The target is a DUF6171 family protein from Bacillaceae, possibly a single domain of it: MTCRTCQQKKSFTVEEAAALVADQLALEPVLAEEETVSARLAICSACPSLTADHTCAHCGCFVVFRASLPDKRCPYPDGDRWQRL

The starting binder is a 117-residue nanobody: EVQLVESGGGLVQPGGSLRLSCAASGGTSSDDDMGWFRQAPGKEREFVAAIIRRTGGPAYADSVKGRFTISADNSKNTAYLQMNSLKPEDTAVYYCAKENLGLFSDWGQGTLVTVSS

Here is the predicted structure of the unmutated complex.
């Protein structure tokens, strides 16, 4: 399908991603501690797999969302980068 | 237009201590976390420590827990990293960084720390 109008598709700004993540997190019964979330996001901030949409290339999730979930692990193929914390 | 200036790096013997400072200017920074990262030669940049400005609480990488302490002086927009019991594997360029909406995106120029006999 040739999509002339789709050519104006934009990536998410950091503000747009944060707003979407806040809505999604409001539905979660348990969130990771802020120290844990900050440490995980520090690792993601330096990761080559972080996309321009603020998602991880390996799982497609906004990193702020996934890092906030206590049961989740980093999906990096060569090993969970968060376990080096 | 945020500027981050690191200082305090240098050469130190194993078991020694150094204190790094990071002064922030030009920012909209009161709610954003500040942190320290490091990059050893031939390695990826890695997280070291961060301070969560909303709670004042620190986070540390496992490799530095118990040896490094992050702190802040909010009146000076300055973060500090006290590094004790330094080991040769701590040798790296240390970068100060500032968080924007959950992600660290503003970076300083780095200060070199060399731990060697």
């Amino acid at each position: 399908m040739t999509c002339r109008t789709c050519q104006q598709k934009k990536s998410f700004t950091v503000e747009e991603a944060a707003a979407l993540v806040a809505d999604q997190l409001a539905l979660e019964p348990v969130l990771a501690e802020e120290e844990t979330v900050s440490a995980r996001l520090a690792i993601c901030s330096a990761c080559p797999s972080l996309t321009a949409d603020h998602t991880c290339a390996h799982c497609g999730c906004f990193v702020v969302f996934r890092a906030s979930l206590p049961d989740k692990r980093c999906p990096y193929p060569d090993g969970d980068r968060w376990q080096r914390l | 237009e945020v500027q981050l200036v690191e200082s305090g790096g240098g050469l130190v013997q194993p078991g020694g201590s150094l204190r790094l400072s990071c002064a922030a200017s030009g920012g909209t920074s009161s709610d954003d976390d500040m942190g320290w990262f490091r990059q050893a030669p031939g390695k990826e940049r890695e997280f070291v420590a961060a301070i969560i400005r909303r709670t004042g609480g620190p986070a540390y990488a496992d490799s530095v827990k118990g040896r490094f302490t992050i702190s802040a002086d909010n009146s000076k927009n300055t973060a500090y990293l006290q590094m004790n019991s330094l080991k040769p594997e701590d040798t790296a360029v240390y970068y100060c960084a500032k968080e924007n909406l959950g992600l660290f995106s503003d970076w300083g120029q780095g200060t070199l720390v060399t731990v060697s006999s």

Residues are numbered sequentially along each chain, not by an antibody scheme. The site is largely helical. The binder's CDR3 loop reaches from target Val14 and Glu15 to Ser45 and His54, while CDR2 meets Glu34 and Ser38. In the framework, Phe37 and Phe47 rest on target Ala42, and Glu44 forms a salt bridge with target Arg81.

Every structure and binding change here is computed, not measured. Each trial mutates the current lead, initially the starting binder.

## Trial 1

Isoleucine 52 to methionine in CDR2 accompanies phenylalanine 104 to leucine in CDR3. Ile52 touches target Ser38; Phe104 lies against target Ala42 and Ser45, hydrogen-bonding to the latter through its backbone. This binder is a weaker predicted hit than the current lead. It has no reliable pose, and either mutation could be responsible.

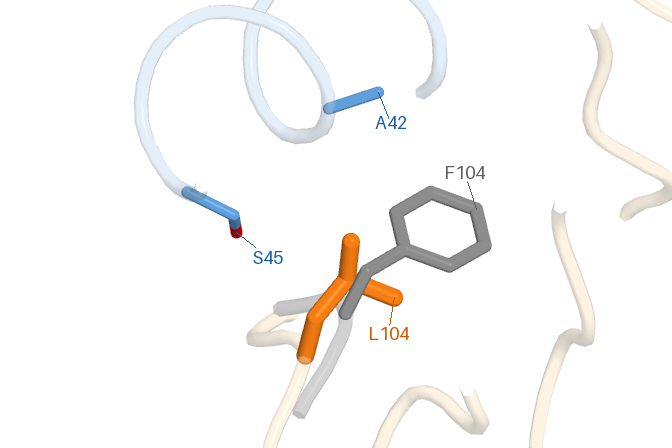
Phenylalanine 104 to leucine near target Ala42 and Ser45, with the old side chain gray, the new one orange and the target blue. These views use one predicted model apiece and draw its polar contacts as dashes; some don't hold up in repeat predictions, and the text doesn't count them.

## Trial 2

Isoleucine 52 to valine comes with glycine 102 to threonine in CDR3. Ile52 contacts target Ser38, and Gly102 only grazes target Leu41. Predicted binding appears enhanced, and both mutations carry forward. Val52 meets target Glu34 and Glu35, Thr102 reaches target Val64, and framework contacts with target Ile43 and Arg84 appear, although two CDR3 contacts lapse. Threonine plausibly fills space that glycine leaves empty, but the credit cannot be divided.

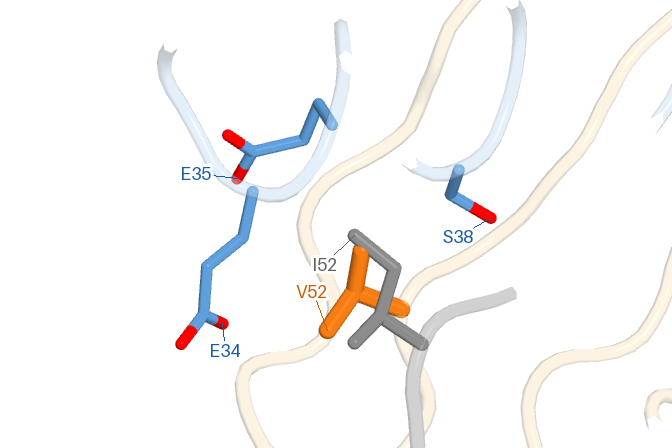
Isoleucine 52 to valine beside target Glu34, Glu35 and Ser38.

## Trial 3

Valine 52 to leucine and phenylalanine 104 to methionine alter the residues against target Glu34 and Glu35, and Ala42 and Ser45, respectively. Modelling suggests much poorer binding. No trustworthy pose emerges; both replacements are hydrophobic, so shape may matter.

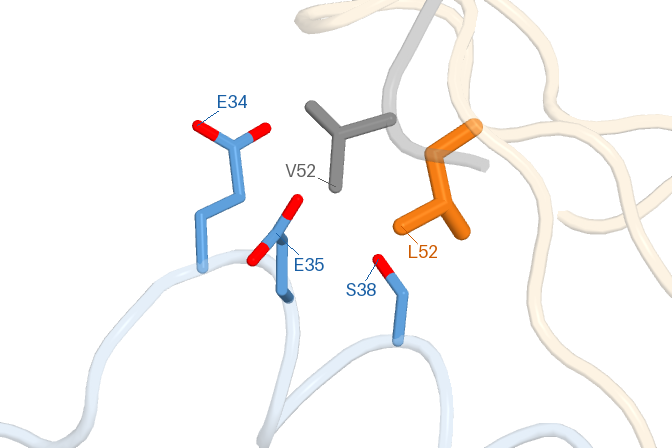
Valine 52 to leucine near target Glu34, Glu35 and Ser38.

## Trial 4

Valine 52 to phenylalanine joins arginine 54 to phenylalanine in CDR2. Val52 touches target Glu34 and Glu35, and Arg54 forms a salt bridge with that glutamate 34. The variant is a worse predicted binder than the current lead. Phe52 shifts to target Ser38 and Ala39, Phe54 finds no stable partner, and binder Asp33 loses its hydrogen bond to Ser38. New contacts elsewhere apparently cannot repay these losses.

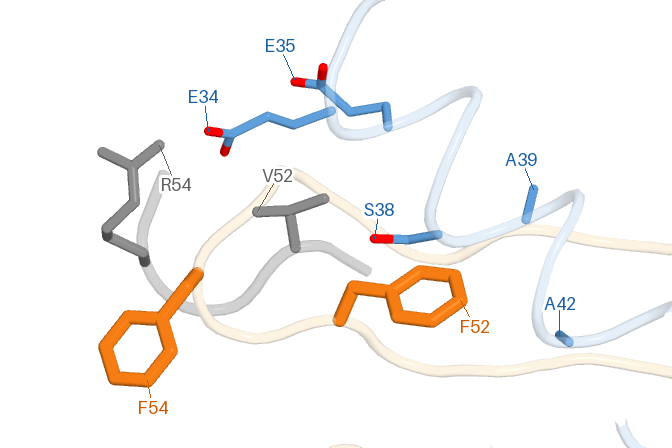
Valine 52 and arginine 54 to phenylalanine, near target Glu34, Glu35, Ser38 and Ala39.

## Trial 5

Leucine 101 to phenylalanine changes a CDR3 residue resting on target Val14 and Glu15. Computed target engagement improves, making this the current lead. Phe101 keeps the same partners, so the contacts do not explain the gain; perhaps the ring covers them more fully.

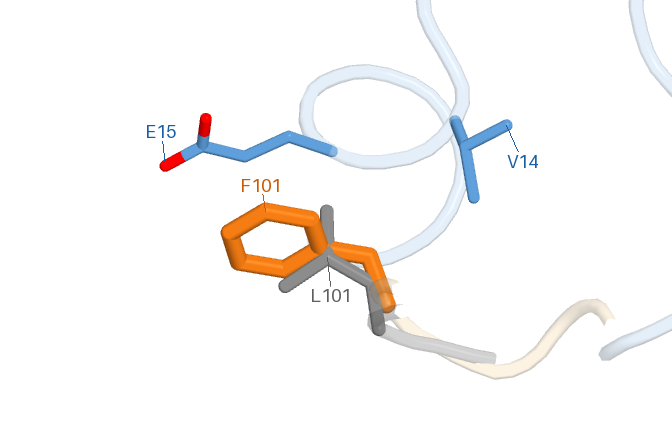
Leucine 101 to phenylalanine beside target Val14 and Glu15.

## Trial 6

Phenylalanine 101 to lysine and phenylalanine 104 to glutamine replace the rings against target Val14 and Glu15, and against Ala42. The result is a far weaker predicted hit, with no dependable pose. Lysine might complement target Glu15, but giving up two hydrophobic side chains probably costs more.

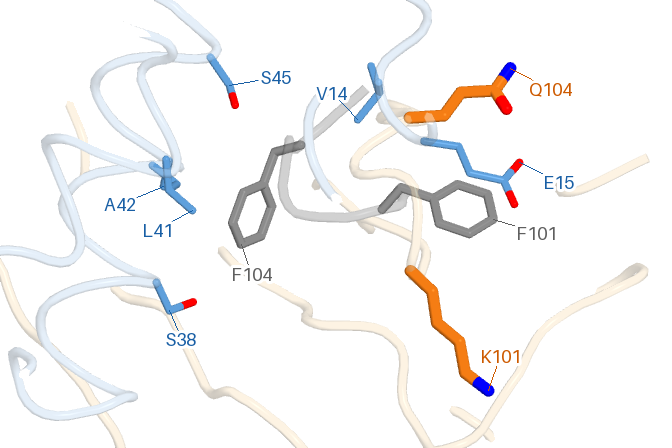
Phenylalanine 101 to lysine and phenylalanine 104 to glutamine, overlaid on the earlier pose near target Val14, Glu15 and Ala42.

## Trial 7

Asparagine 100 to serine shortens a CDR3 residue that just brushes target Val14. Predicted binding appears essentially unaffected, and the current lead keeps asparagine. Serine makes equally slight contact, suggesting this side chain contributes little.

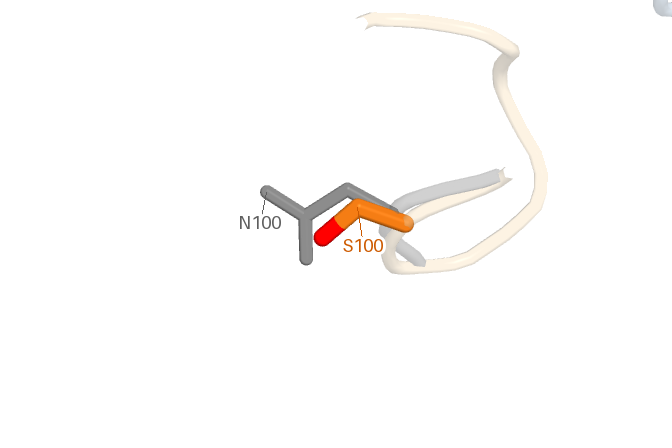
Asparagine 100 to serine, with no target residue close enough to draw.

## Trial 8

Phenylalanine 101 to leucine is paired with leucine 103 to isoleucine in CDR3. Phe101 touches target Val14 and Glu15; Leu103 touches target Val14 and His54. Modelling suggests better binding, and both mutations carry forward. Ile103 sits against target Leu50 and His54, while Leu101 adds target Ala18. Neighbouring binder residues gain contacts with target Val14, Ala17 and Leu41.

This design differs from the trial 2 lead only at position 103, which points to isoleucine as the source of the gain. Its branch near the backbone may seat the whole loop better.

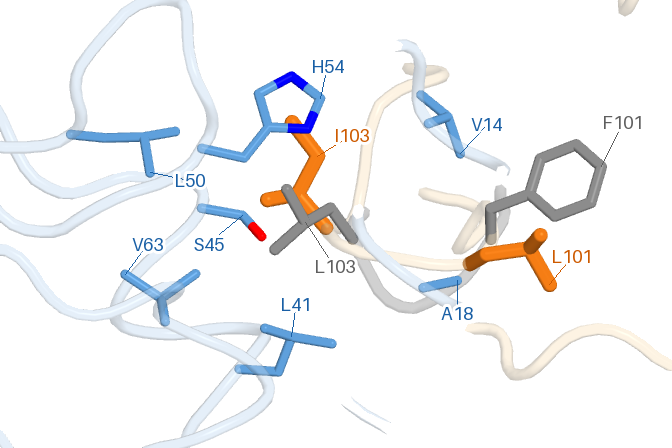
Leucine 103 to isoleucine and phenylalanine 101 to leucine, among target Val14, Ala18, Leu50 and His54.

## Trial 9

Isoleucine 103 to methionine accompanies phenylalanine 104 to methionine. Ile103 contacts target Leu50 and His54; Phe104 now covers target Leu41 and Ala42. The variant is a far worse predicted binder and cannot be placed reliably. Flexible chains may substitute poorly for these more rigid shapes.

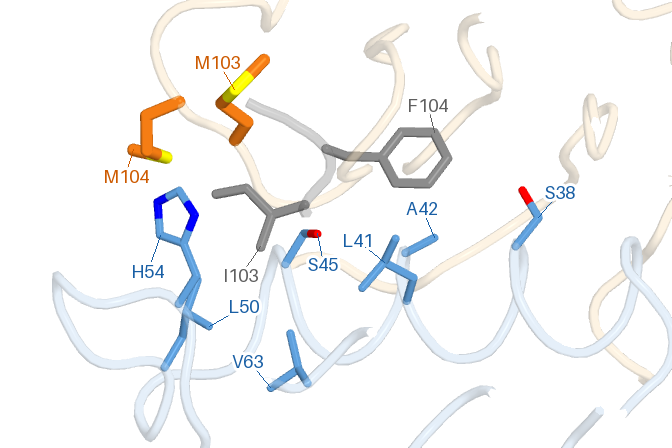
Isoleucine 103 and phenylalanine 104 to methionine, overlaid on the earlier pose near target Leu41, Ala42, Leu50 and His54.

## Trial 10

Aspartate 33 to phenylalanine changes a CDR1 residue that hydrogen-bonds to target Ser38. Computed engagement falls sharply, leaving no convincing pose. This single mutation accounts for the loss, probably because a bulky ring cannot replace a compact polar partner for the serine hydroxyl.

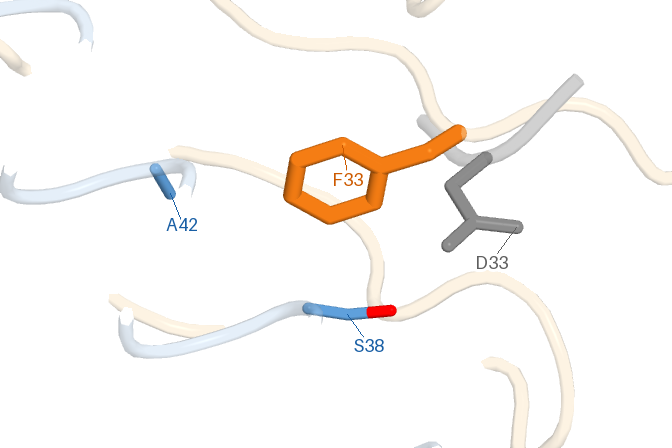
Aspartate 33 to phenylalanine near target Ser38 and Ala42.

## Trial 11

Aspartate 33 to serine and alanine 50 to histidine, in CDR2, alter two neighbours of target Ser38: one hydrogen-bonded, the other resting against it. This binder is a much weaker predicted hit. His50 takes over the hydrogen bond and Ser33 disengages, while binder Phe47 and Ala59 lose contacts. Supplying the bond from elsewhere may disturb the surrounding fit.

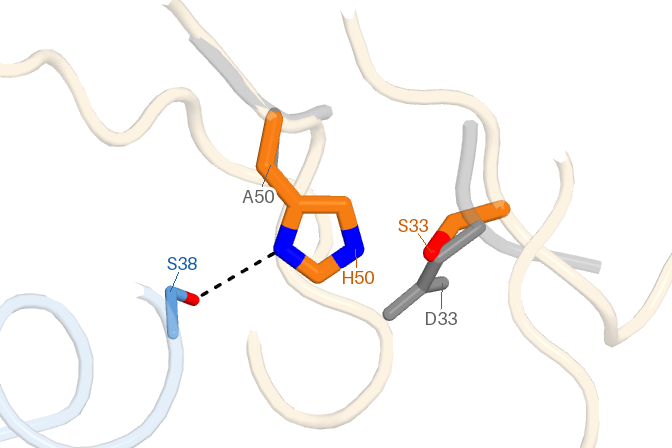
Alanine 50 to histidine and aspartate 33 to serine near target Ser38, with the old binder overlaid on the new pose.

## Trial 12

Threonine 102 to tyrosine enlarges a residue that touches target Ala17, Ala18, His54 and Val64 and hydrogen-bonds to the histidine. Predicted binding appears diminished. Tyr102 retains only Ala18 and Val64, and binder residues 99 to 101 each lose a contact. The ring is probably too large for this niche.

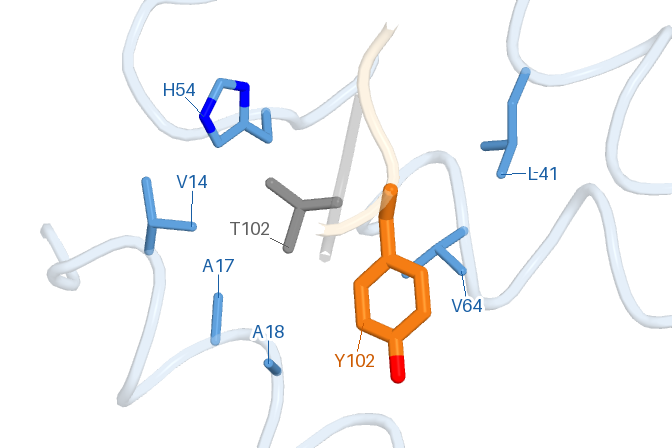
Threonine 102 to tyrosine among target Ala17, Ala18, His54 and Val64.

## Trial 13

Aspartate 32 to glycine comes with aspartate 33 to phenylalanine in CDR1. Asp32 has no lasting target contact, whereas Asp33 bonds to target Ser38. Modelling suggests far poorer binding. Gly32 remains unengaged; Phe33 touches target Val37, Ser38 and Leu41, but the hydrogen bond and two CDR3 contacts disappear. Added hydrophobic contact seemingly cannot compensate.

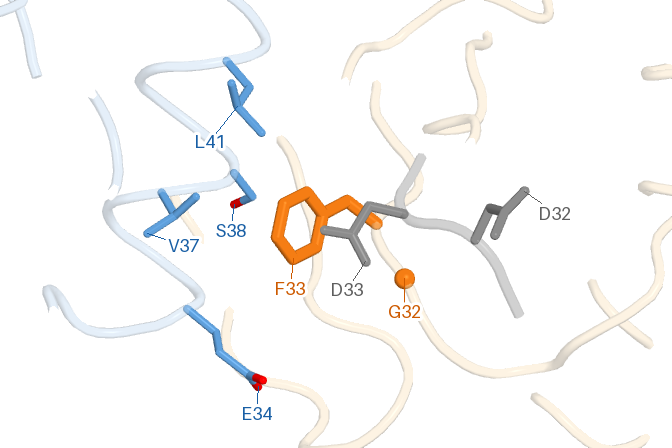
Aspartate 33 to phenylalanine and aspartate 32 to glycine near target Val37, Ser38 and Leu41.

## Trial 14

Leucine 101 to glutamate joins isoleucine 103 to leucine. Leu101 covers target Val14, Glu15 and Ala18, and Ile103 meets target Leu50 and His54. The variant is a much worse predicted binder. Glu101 puts negative charge beside target Glu15, and Leu103 loses target Leu50. Repulsion likely adds to the cost of undoing the isoleucine.

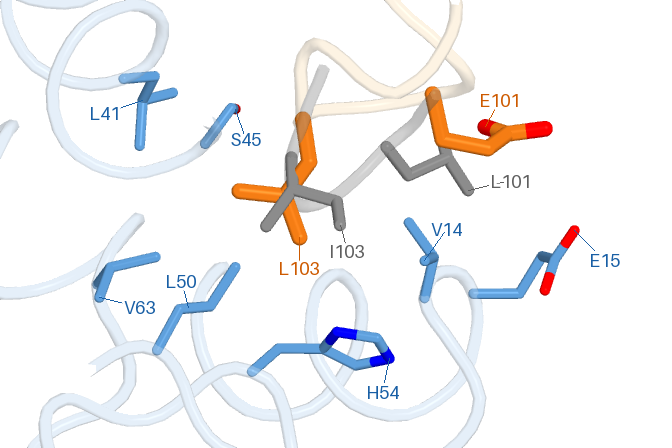
Isoleucine 103 to leucine and leucine 101 to glutamate near target Val14, Glu15, Leu50 and His54.

## Trial 15

Alanine 59 to asparagine changes a CDR2 residue lying against target Glu35. Computed engagement is reduced. Asn59 hydrogen-bonds to the backbone of Glu35 and touches target Ala39, so the contacts leave the decline unexplained. Stripping water from the amide may cost more than the bond returns.

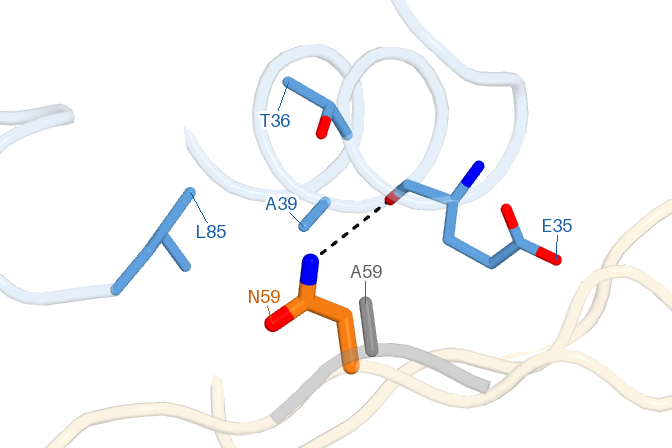
Alanine 59 to asparagine beside target Glu35 and Ala39.

## Trial 16

Aspartate 33 to arginine and isoleucine 103 to leucine change the partners of target Ser38, and of Leu50 and His54, respectively. This binder is a far weaker predicted hit. Both replacements keep those partners, Arg33 even preserving a hydrogen bond, although binder Glu99 leaves target Leu41. So little change does not explain so large a drop.

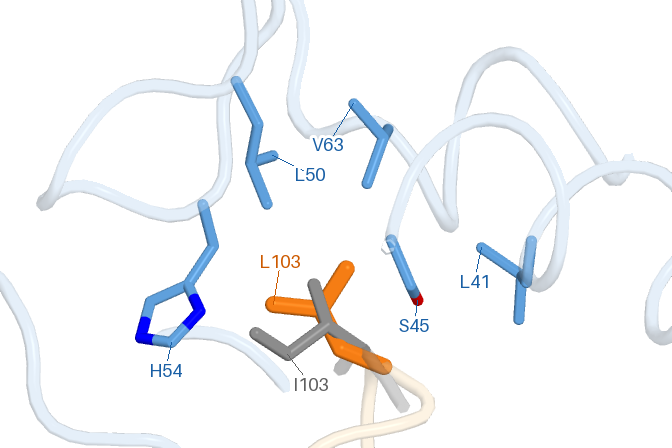
Isoleucine 103 to leucine near target Leu50 and His54.

## Trial 17

Arginine 54 to serine accompanies phenylalanine 104 to leucine. Arg54 pairs with target Glu34, and Phe104 covers target Leu41 and Ala42. Predicted binding appears greatly diminished, and the pose is unresolved. Losing the charge, the ring or both could be the cause.

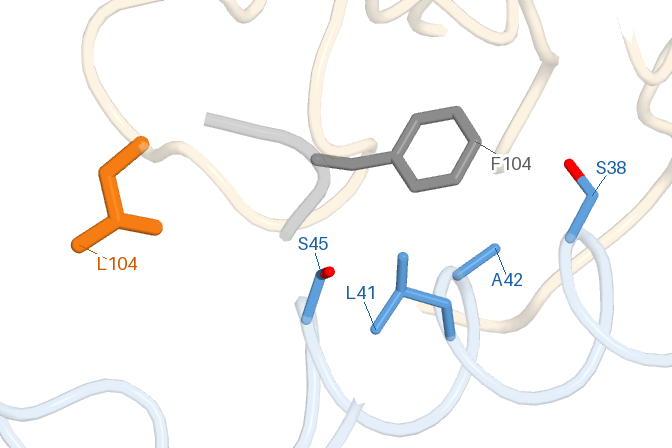
Phenylalanine 104 to leucine, overlaid on the earlier pose near target Leu41, Ala42 and Ser45.

## Trial 18

Isoleucine 103 to leucine comes with serine 105 to tyrosine in CDR3. Ile103 touches target Leu50 and His54; Ser105 has no regular target partner. Modelling suggests much poorer binding, without a credible pose. Earlier leads accommodate Leu103, so the bulky tyrosine may be an additional disruption.

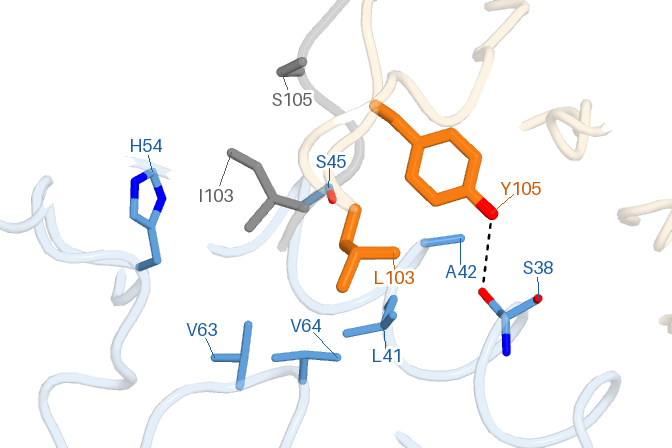
Isoleucine 103 to leucine and serine 105 to tyrosine near target Leu41, Ser45 and His54.

## Trial 19

Threonine 102 to serine and isoleucine 103 to asparagine alter both residues touching target His54, which also reach target Val64 and Leu50, respectively. The variant is a far worse predicted binder, with no settled pose. Both mutations remove nonpolar surface, probably loosening the loop's hold.

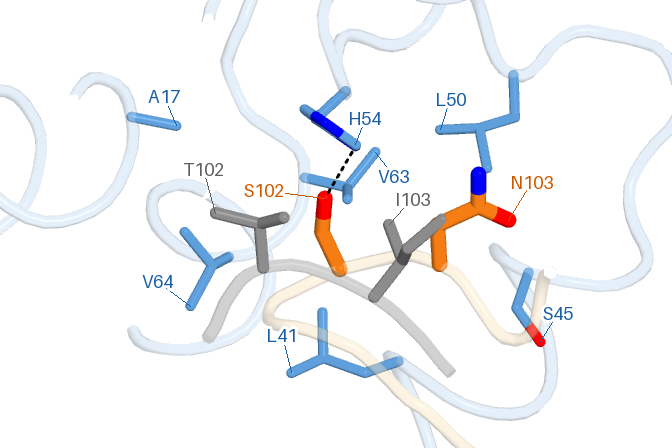
Threonine 102 to serine and isoleucine 103 to asparagine near target Leu50, His54 and Val64.

## The final design

The best design overall comes from trial 8: EVQLVESGGGLVQPGGSLRLSCAASGGTSSDDDMGWFRQAPGKEREFVAAIVRRTGGPAYADSVKGRFTISADNSKNTAYLQMNSLKPEDTAVYYCAKENLTIFSDWGQGTLVTVSS

It carries isoleucine 52 to valine, glycine 102 to threonine and leucine 103 to isoleucine. Its interface is modelled with confidence, and its predicted binding is far better than the starting binder's.

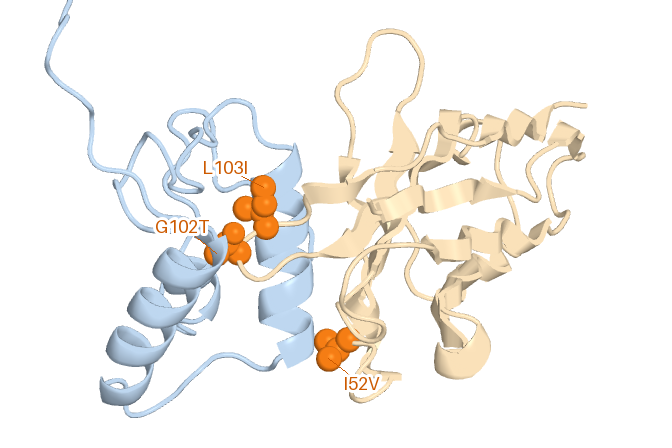
The final complex, with the target pale blue, the binder pale orange and side chains differing from the start as orange spheres.

## What the target wants

In CDR3, the predictions favor a hydrophobic leucine or phenylalanine at 101 over target Val14, a compact threonine at 102 bonding to target His54, and isoleucine at 103 against target Leu50. They also favor keeping Phe104 over target Leu41 and Ala42: every variant replacing it lacks a reliable pose, though each carries a second mutation.

Elsewhere, they favor binder Asp33 facing target Ser38 and small side chains at 50, 52 and 59, with Arg54 paired to target Glu34. Of these, only 33 and 59 are tested alone. Framework Phe37, Phe47 and Glu44 supply further packing and a salt bridge but are never varied.

The predictions argue against bulky rings at 33 or 102 and, less directly, against negative charge near target Glu15 or polar replacements for the hydrophobic CDR3 residues. They reward a close fit across the loop more consistently than an extra hydrogen bond or a larger side chain.